# Nanobody contacts on a GIY-YIG nuclease family protein

The target is a GIY-YIG nuclease family protein from Actinomycetes, possibly a single domain of it. Its binding site is made mostly of loops, alongside some helical and strand residues.

Target sequence: MMTDPLDLTAFTGWFTFQGLASADVPKEAGVYVVVRPTDAPPEFHKDAPYRGDAPVPVAVLEDAWVPHERLVYIGMASLGSKQDGLHRRVRQFRRYGAGGSARHSGGRRIWHLADHGNLIVGWRVTADADARNAERAMIAAFRAQHGVRPFANNAD

Starting nanobody: EVQLVESGGGLVQPGGSLTLSCAASGFTIGKFAMAWYRQAPGKKRELVAGIDPSGSTNYMDSVKGRFTISRDNAKNSVYLQMNSLRAEDTAVYYCAALVGGFRNKQYWGQGTLVTVSS

Folding the sequences together gives this model.
Amino acid sequence: MMTDPLDLTAFTGWFTFQGLASADVPKEAGVYVVVRPTDAPPEFHKDAPYRGDAPVPVAVLEDAWVPHERLVYIGMASLGSKQDGLHRRVRQFRRYGAGGSARHSGGRRIWHLADHGNLIVGWRVTADADARNAERAMIAAFRAQHGVRPFANNAD
Amino acid sequence: EVQLVESGGGLVQPGGSLTLSCAASGFTIGKFAMAWYRQAPGKKRELVAGIDPSGSTNYMDSVKGRFTISRDNAKNSVYLQMNSLRAEDTAVYYCAALVGGFRNKQYWGQGTLVTVSS
Repeated sequence: MMTDPLDLTAFTGWFTFQGLASADVPKEAGVYVVVRPTDAPPEFHKDAPYRGDAPVPVAVLEDAWVPHERLVYIGMASLGSKQDGLHRRVRQFRRYGAGGSARHSGGRRIWHLADHGNLIVGWRVTADADARNAERAMIAAFRAQHGVRPFANNAD
Repeated sequence: EVQLVESGGGLVQPGGSLTLSCAASGFTIGKFAMAWYRQAPGKKRELVAGIDPSGSTNYMDSVKGRFTISRDNAKNSVYLQMNSLRAEDTAVYYCAALVGGFRNKQYWGQGTLVTVSS
């Protein structure tokens, strides 16, 4: 079997953020990704739909953009005290972009994309103990190939 | 064998309408995000419309309100209703099964030509 951490064939879901409202997202630990299914250059809105945080300057977004790369974010979810894992984390991501009280670091940049409605979210269930290391392996593999983190995976 | 076969393209006058169809075989579309792309001569292929497994849709800005993507999982088919066509909509239109990401193979059809010309 392939051992490439960036092999997404085991990932499922592939809902838009809007479609996540009705999706049966697992209440398990795992990793998830946000994919932009086009190679077209990005267009960034100056403002973002979230509240409580300042928008990211367009120059910062442009500097972070990884050309010709469809994978824009890699994240993980532990089970947490409520045992709700991926279900809670991807819903938090969506709620942040809808102006809710939740914050999501990946959403700081993602929600500036003019075509954020076209983004699709996929996930892979893991054992709770494995989710953080799986995310780290995926980000490390991305950095090995591109020299940088995915567009929306910032250091802060 | 995985196949996506597009049909319904043709010559149409500005303001006209066409319905594109995409029949899938060799796999079941129900768990896939499906999309229509187009490629005009000398340009890169661009995403036109997408539909996820929940039926939620998305569109490029220039086609919003004019184009409608739909799916019929029982017929293993995807459709693009194109209304109020303009010269800039002239392109080869491709159906695709969106598999996420960087390493996943994306399944494409062979395309159907839409020409909008007076």

All structures here are computed, so every effect on binding is a prediction rather than a measurement. Residues are numbered sequentially along each chain, not by an antibody scheme, and all mutations are in the binder.

## The CDR loops around target F15, P37 and L71

The starting nanobody serves as the best design so far. The first candidate carries P53F, replacing a CDR2 proline that rests against target F15. The mutation is predicted to be deleterious. No reliable bound pose emerges, so any explanation is tentative: the loop may need proline's rigidity or lack room for a phenyl ring.

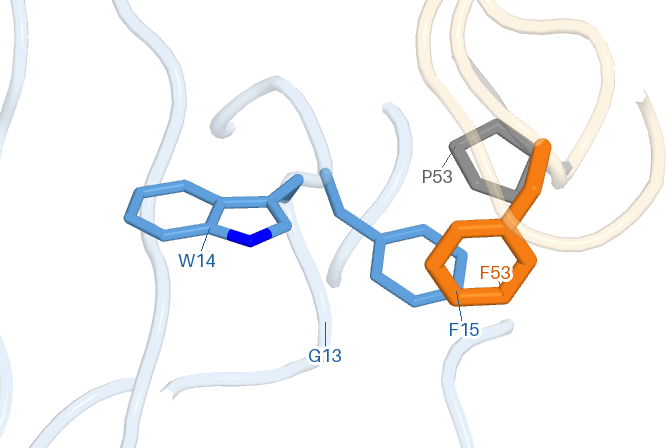
P53F overlaid on the earlier pose near target G13, W14 and F15, with the old side chain gray, the new one orange and target residues blue. Dashes in these pictures mark polar contacts in a single prediction; the text follows the consensus of the predictions, so the two can differ.

L98F and F102H change two CDR3 residues, the leucine lying against target P37 and the phenylalanine against target E69 and L71. This candidate is a poorer predicted binder, and its placement is uncertain. Either added bulk at 98 or a more polar ring at 102 could be responsible.

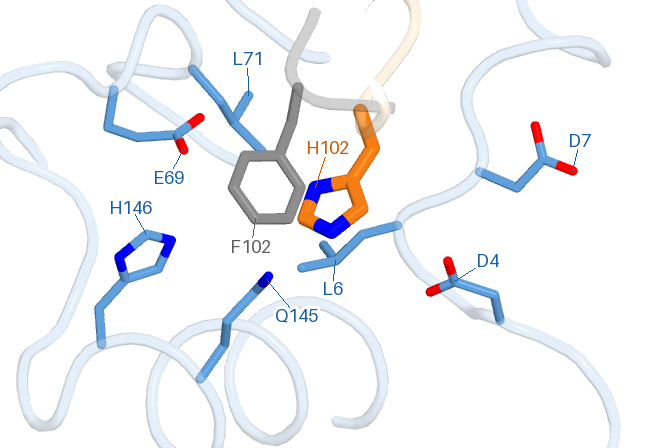
F102H with nearby target residues, including L6, E69 and L71.

In CDR1, A33N puts an amide in place of a methyl group that just grazes target W14 and I120. The change is computed to be unfavorable. There is no dependable pose to inspect, but a polar group may be poorly suited to those hydrophobic neighbors.

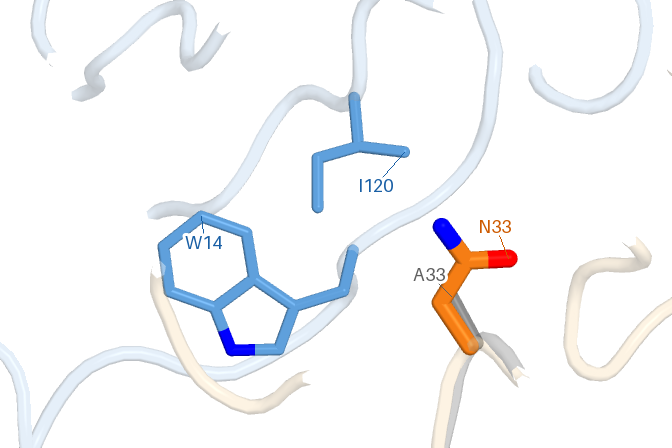
A33N overlaid on the earlier pose beside target W14 and I120.

D52L comes paired with N104F. In CDR2, D52 contacts target F15 and T16 and hydrogen bonds to both the backbone and side chain of that threonine, while N104 in CDR3 only brushes target L8. Together the mutations are predicted to be deleterious. The model gives no trustworthy complex. Leucine's side chain cannot make aspartate's hydrogen bonds, a plausible cost, though N104F may also contribute.

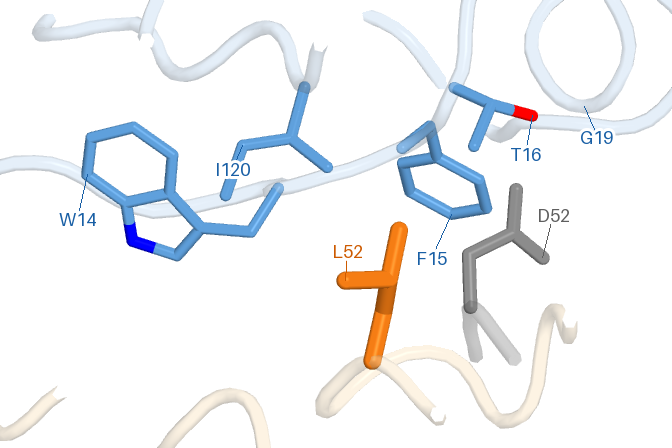
D52L among target W14, F15, T16, G19 and I120.

N58D and F102R introduce charges where N58 of CDR2 meets target G117 and N118 and where binder F102 meets target E69 and L71. The result is a poorer predicted binder with no well-defined pose. Partly burying either charge may cost more than any new pairing returns.

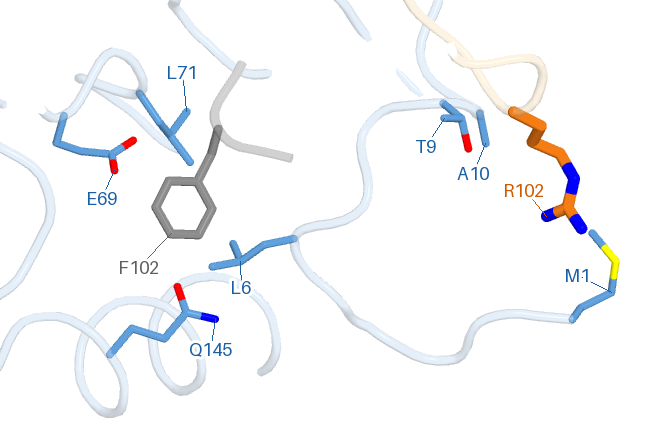
F102R overlaid on the earlier pose, with target residues including L6, E69 and L71.

Another candidate enlarges two small residues through S54F and G100S. S54 in CDR2 sits against target F15, and G100 in CDR3 lightly touches target L8, W14 and V35. This pair is computed to be unfavorable, and the nanobody cannot be placed with confidence. Crowding at 54 or lost backbone freedom at 100 might explain it.

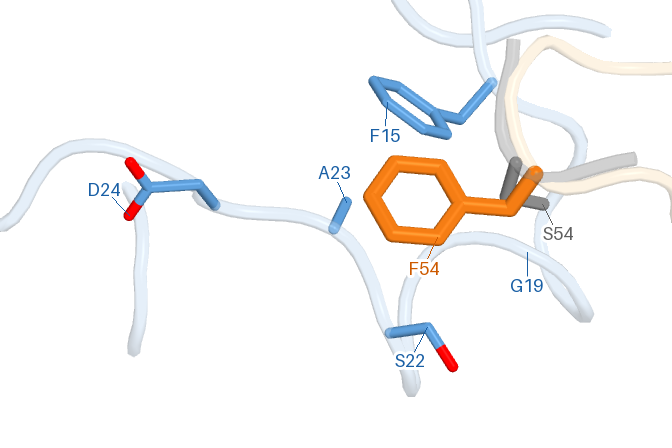
S54F near target F15, G19, S22, A23 and D24.

D52K with N58D reverses the charge of the residue bonded to target T16 and adds an acid beside target G117 and N118. The combination is predicted to be deleterious. No credible pose results. Lysine cannot accept hydrogen bonds as aspartate does, but its effect cannot be separated from that of N58D.

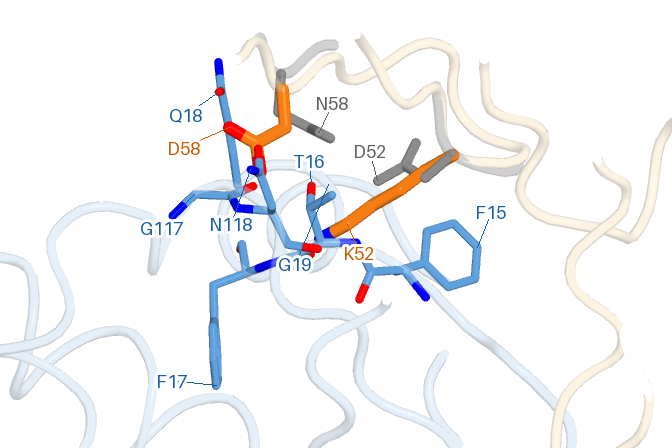
D52K and N58D overlaid on the earlier pose, with target residues including F15, T16, G117 and N118.

D52E alone keeps the charge facing target F15 and T16 and lengthens the side chain by one methylene. It gives a poorer predicted binder, again without a reliable pose. The likely lesson is that charge is not enough, and that aspartate's shorter reach suits the hydrogen bonds to target T16.

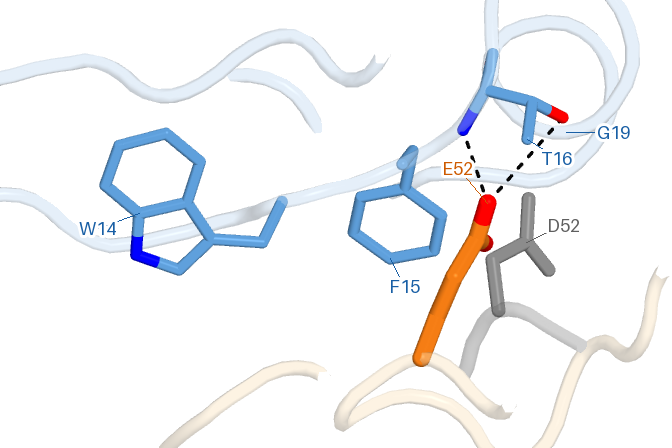
D52E beside target W14, F15, T16 and G19.

D52T and P53T replace adjacent CDR2 residues that together cover target F15 and T16. The double mutation is computed to be unfavorable and leaves the binding geometry unresolved. Threonine may be a poor substitute for the carboxylate, the proline ring or both. None of the mutations up to here is carried forward.

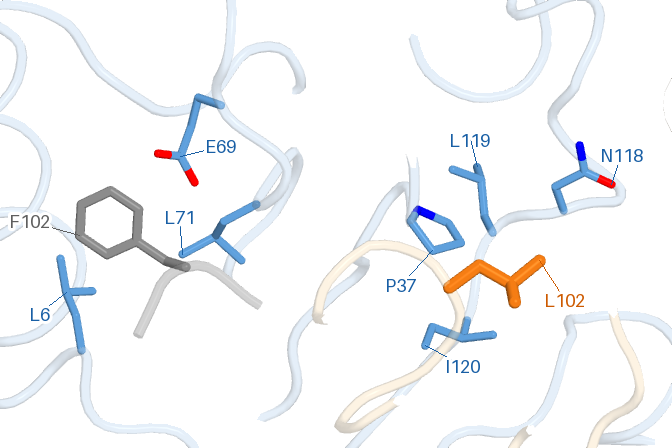
F102L, from the S54D and F102L candidate, overlaid on the earlier pose near target L6, E69 and L71.

That candidate, S54D with F102L, is tried just before the threonine pair and also derives from the starting nanobody. It alters the serine against target F15 and the ring against target E69 and L71. It is predicted to be deleterious and is dropped. With no dependable pose, the cause could be a charge beside an aromatic ring or reduced packing at 102.

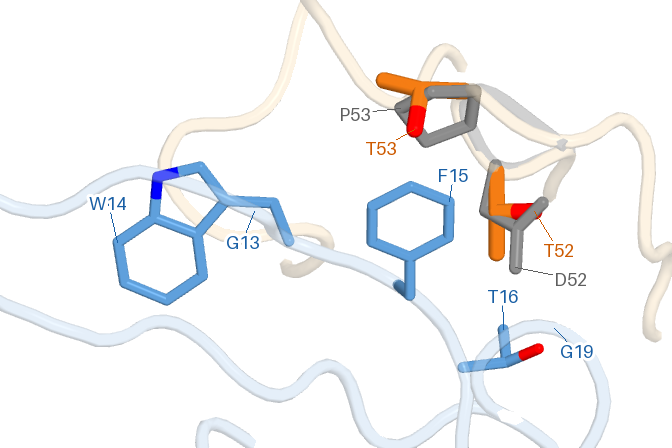
D52T and P53T overlaid on the earlier pose near target W14, F15 and T16.

## CDR1 near target W14 and I120, and CDR3 near target L8 and R70

A33F places an aromatic ring where the CDR1 alanine scarcely reaches target W14 and I120. This candidate is a far better predicted binder and becomes the best design so far. Binder F33 nestles against target T16, P37 and I120. Elsewhere, binder F32 gains contact with target W14, and binder N58 hydrogen bonds to the backbone of target G117. The ring probably fills a largely nonpolar space that asparagine suits poorly.

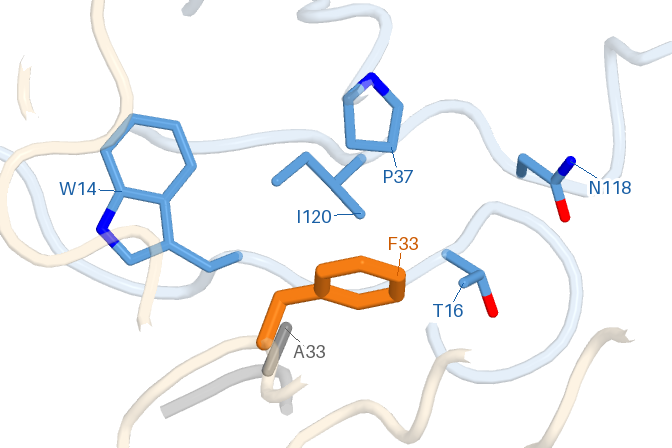
A33F among target W14, T16, P37, N118 and I120.

On that background, I29V trims a CDR1 residue with no steady target contact, and F102G removes a ring that now only skims target L6, L8 and E69. The pair is predicted to be beneficial, and both mutations are kept. V29 still makes no steady contact, while G102 lies lightly along target L6 to T9. Binder L98 moves from target P37 to V35, and binder N104 gains hydrogen bonds to target E69 and, through its own backbone, target R70. Glycine may let CDR3 settle more comfortably, although an indirect effect of I29V cannot be excluded.

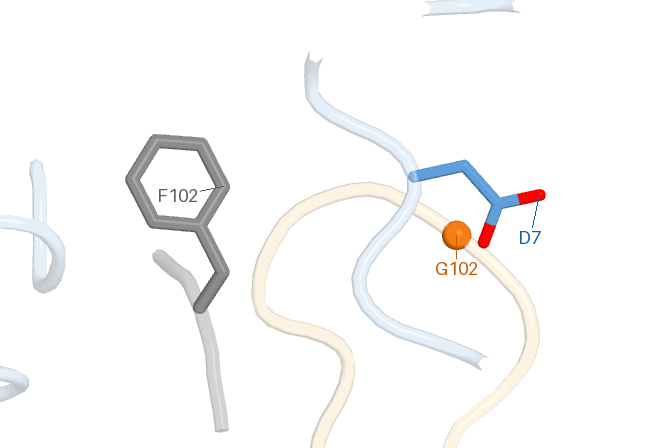
F102G near target D7, with the earlier binder overlaid on the new pose.

G101Y and N104W bring large aromatics into CDR3. The backbone of G101 hydrogen bonds to target T9, and N104 bonds to target E69 and R70. Against the best design so far, the pair is computed to be unfavorable and is dropped. Y101 leans on target E69 and W104 on target L71, but those hydrogen bonds disappear, as does the packing of binder R103 against target L6 and binder Q106 against target R70. The new packing apparently does not repay these losses.

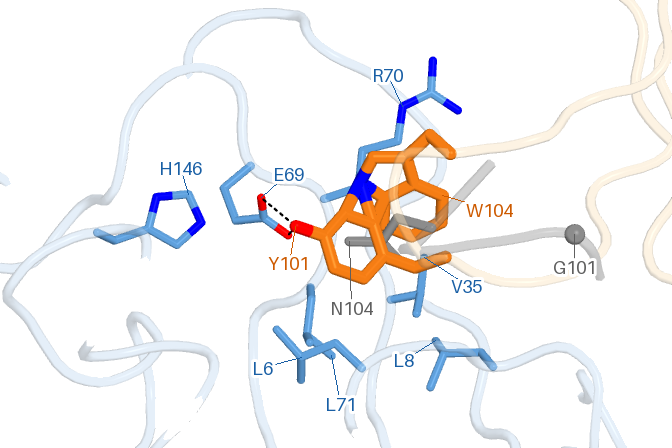
G101Y and N104W with target residues including L6, E69, R70 and L71.

K31I replaces a CDR1 lysine at the fringe of target G13 and W14. The candidate is a poorer predicted binder, so lysine stays. I31 merely grazes target G13, and the nanobody shifts. Binder N58 gains packing with target G117 and N118, and binder V99 with target T9, but binder F32 and P53 lose target W14 and binder F33 loses target T16. The cost seems to come from this rearrangement, which the light contacts at 31 do not explain.

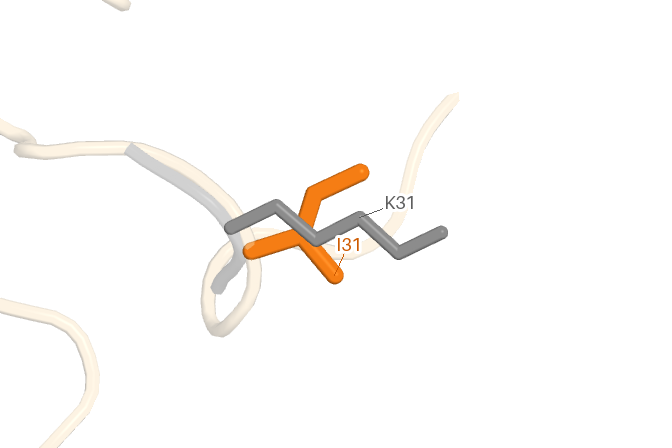
K31I, with no target residue close enough to be drawn.

F33A and Q106V remove the ring lying against target T16, P37 and I120 and shorten a CDR3 residue resting on target R70. Together they are computed to be favorable, making this the best design so far. A33 keeps contact with target I120, and V106 only brushes target R70. The backbone of binder G102 now hydrogen bonds to the backbone of target L8 and to target T9. Binder N58 loses its bond to target G117, and binder L98 leaves target V35. Closer backbone pairing may outweigh the lost packing, but neither mutation is tested alone in this background.

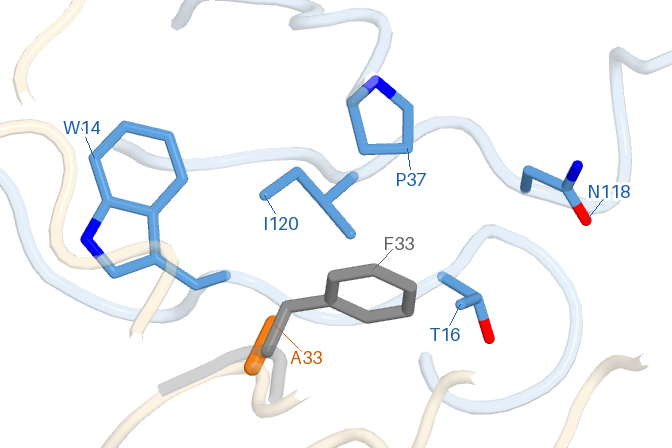
F33A among target W14, T16, P37, N118 and I120.

N104E adds a negative charge at a CDR3 position whose backbone hydrogen bonds to target R70. It is predicted to be strongly deleterious and is not kept. E104 bonds to the backbone of target L8 but sits close to the like charge of target D7. The pose shifts, separating binder F32 from target W14 and binder A33 from target I120, and breaking the backbone bond between binder G102 and target L8. Charge repulsion is a likely contributor.

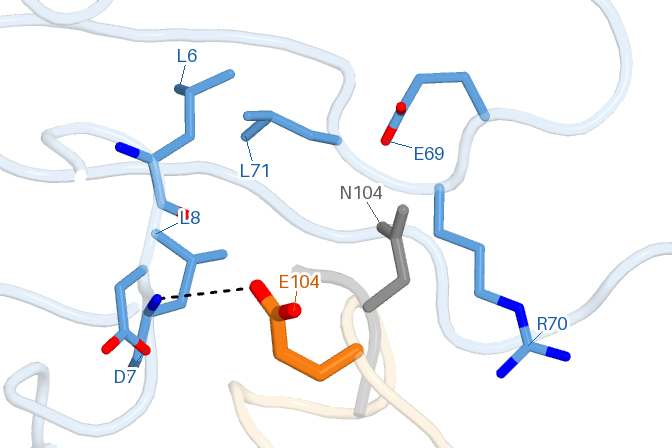
N104E near target L6, D7, L8, E69, R70 and L71.

## The interface as a whole

The best design overall comes from the F33A and Q106V candidate. It differs from the start by I29V, F102G and Q106V, and is a far better predicted binder with a confidently modeled interface.

Final nanobody: EVQLVESGGGLVQPGGSLTLSCAASGFTVGKFAMAWYRQAPGKKRELVAGIDPSGSTNYMDSVKGRFTISRDNAKNSVYLQMNSLRAEDTAVYYCAALVGGGRNKVYWGQGTLVTVSS

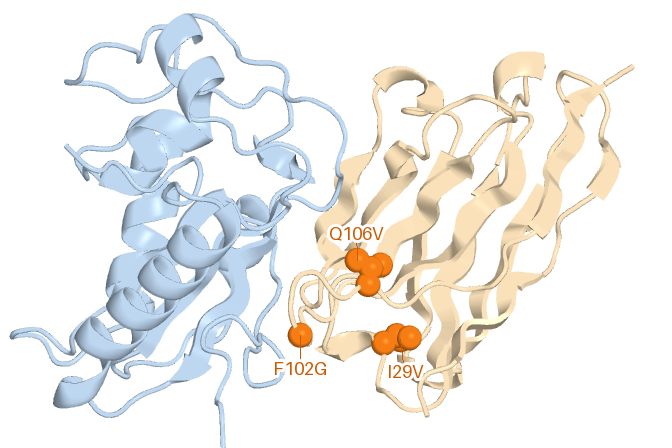
The final complex, with the target pale blue, the binder pale orange and side chains that differ from the start shown as orange spheres.

In CDR2, the predictions favor aspartate at 52 for hydrogen bonds to target T16, and proline at 53 against target W14 and F15. Small, neutral S54 and N58 flank them, though these are only changed in pairs. In CDR1, F32 covers target W14, lysine is preferred to isoleucine at 31, and position 33 suits a nonpolar side chain facing target I120, with the preferred size apparently depending on the rest of the binder. Framework Y37 and L47, together with L98 of CDR3, surround target P37.

In CDR3, the favored design has glycines at 100 to 102, with the G102 backbone paired to target L8 and T9. Binder R103, never varied, forms a salt bridge with target D4 and contacts target L6 and Q145, while the backbone of neutral N104 bonds to target R70. The predictions argue against replacing binder D52 or P53, placing asparagine at 33, adding aromatics at 101 and 104 together, and especially putting an acid at 104 near target D7.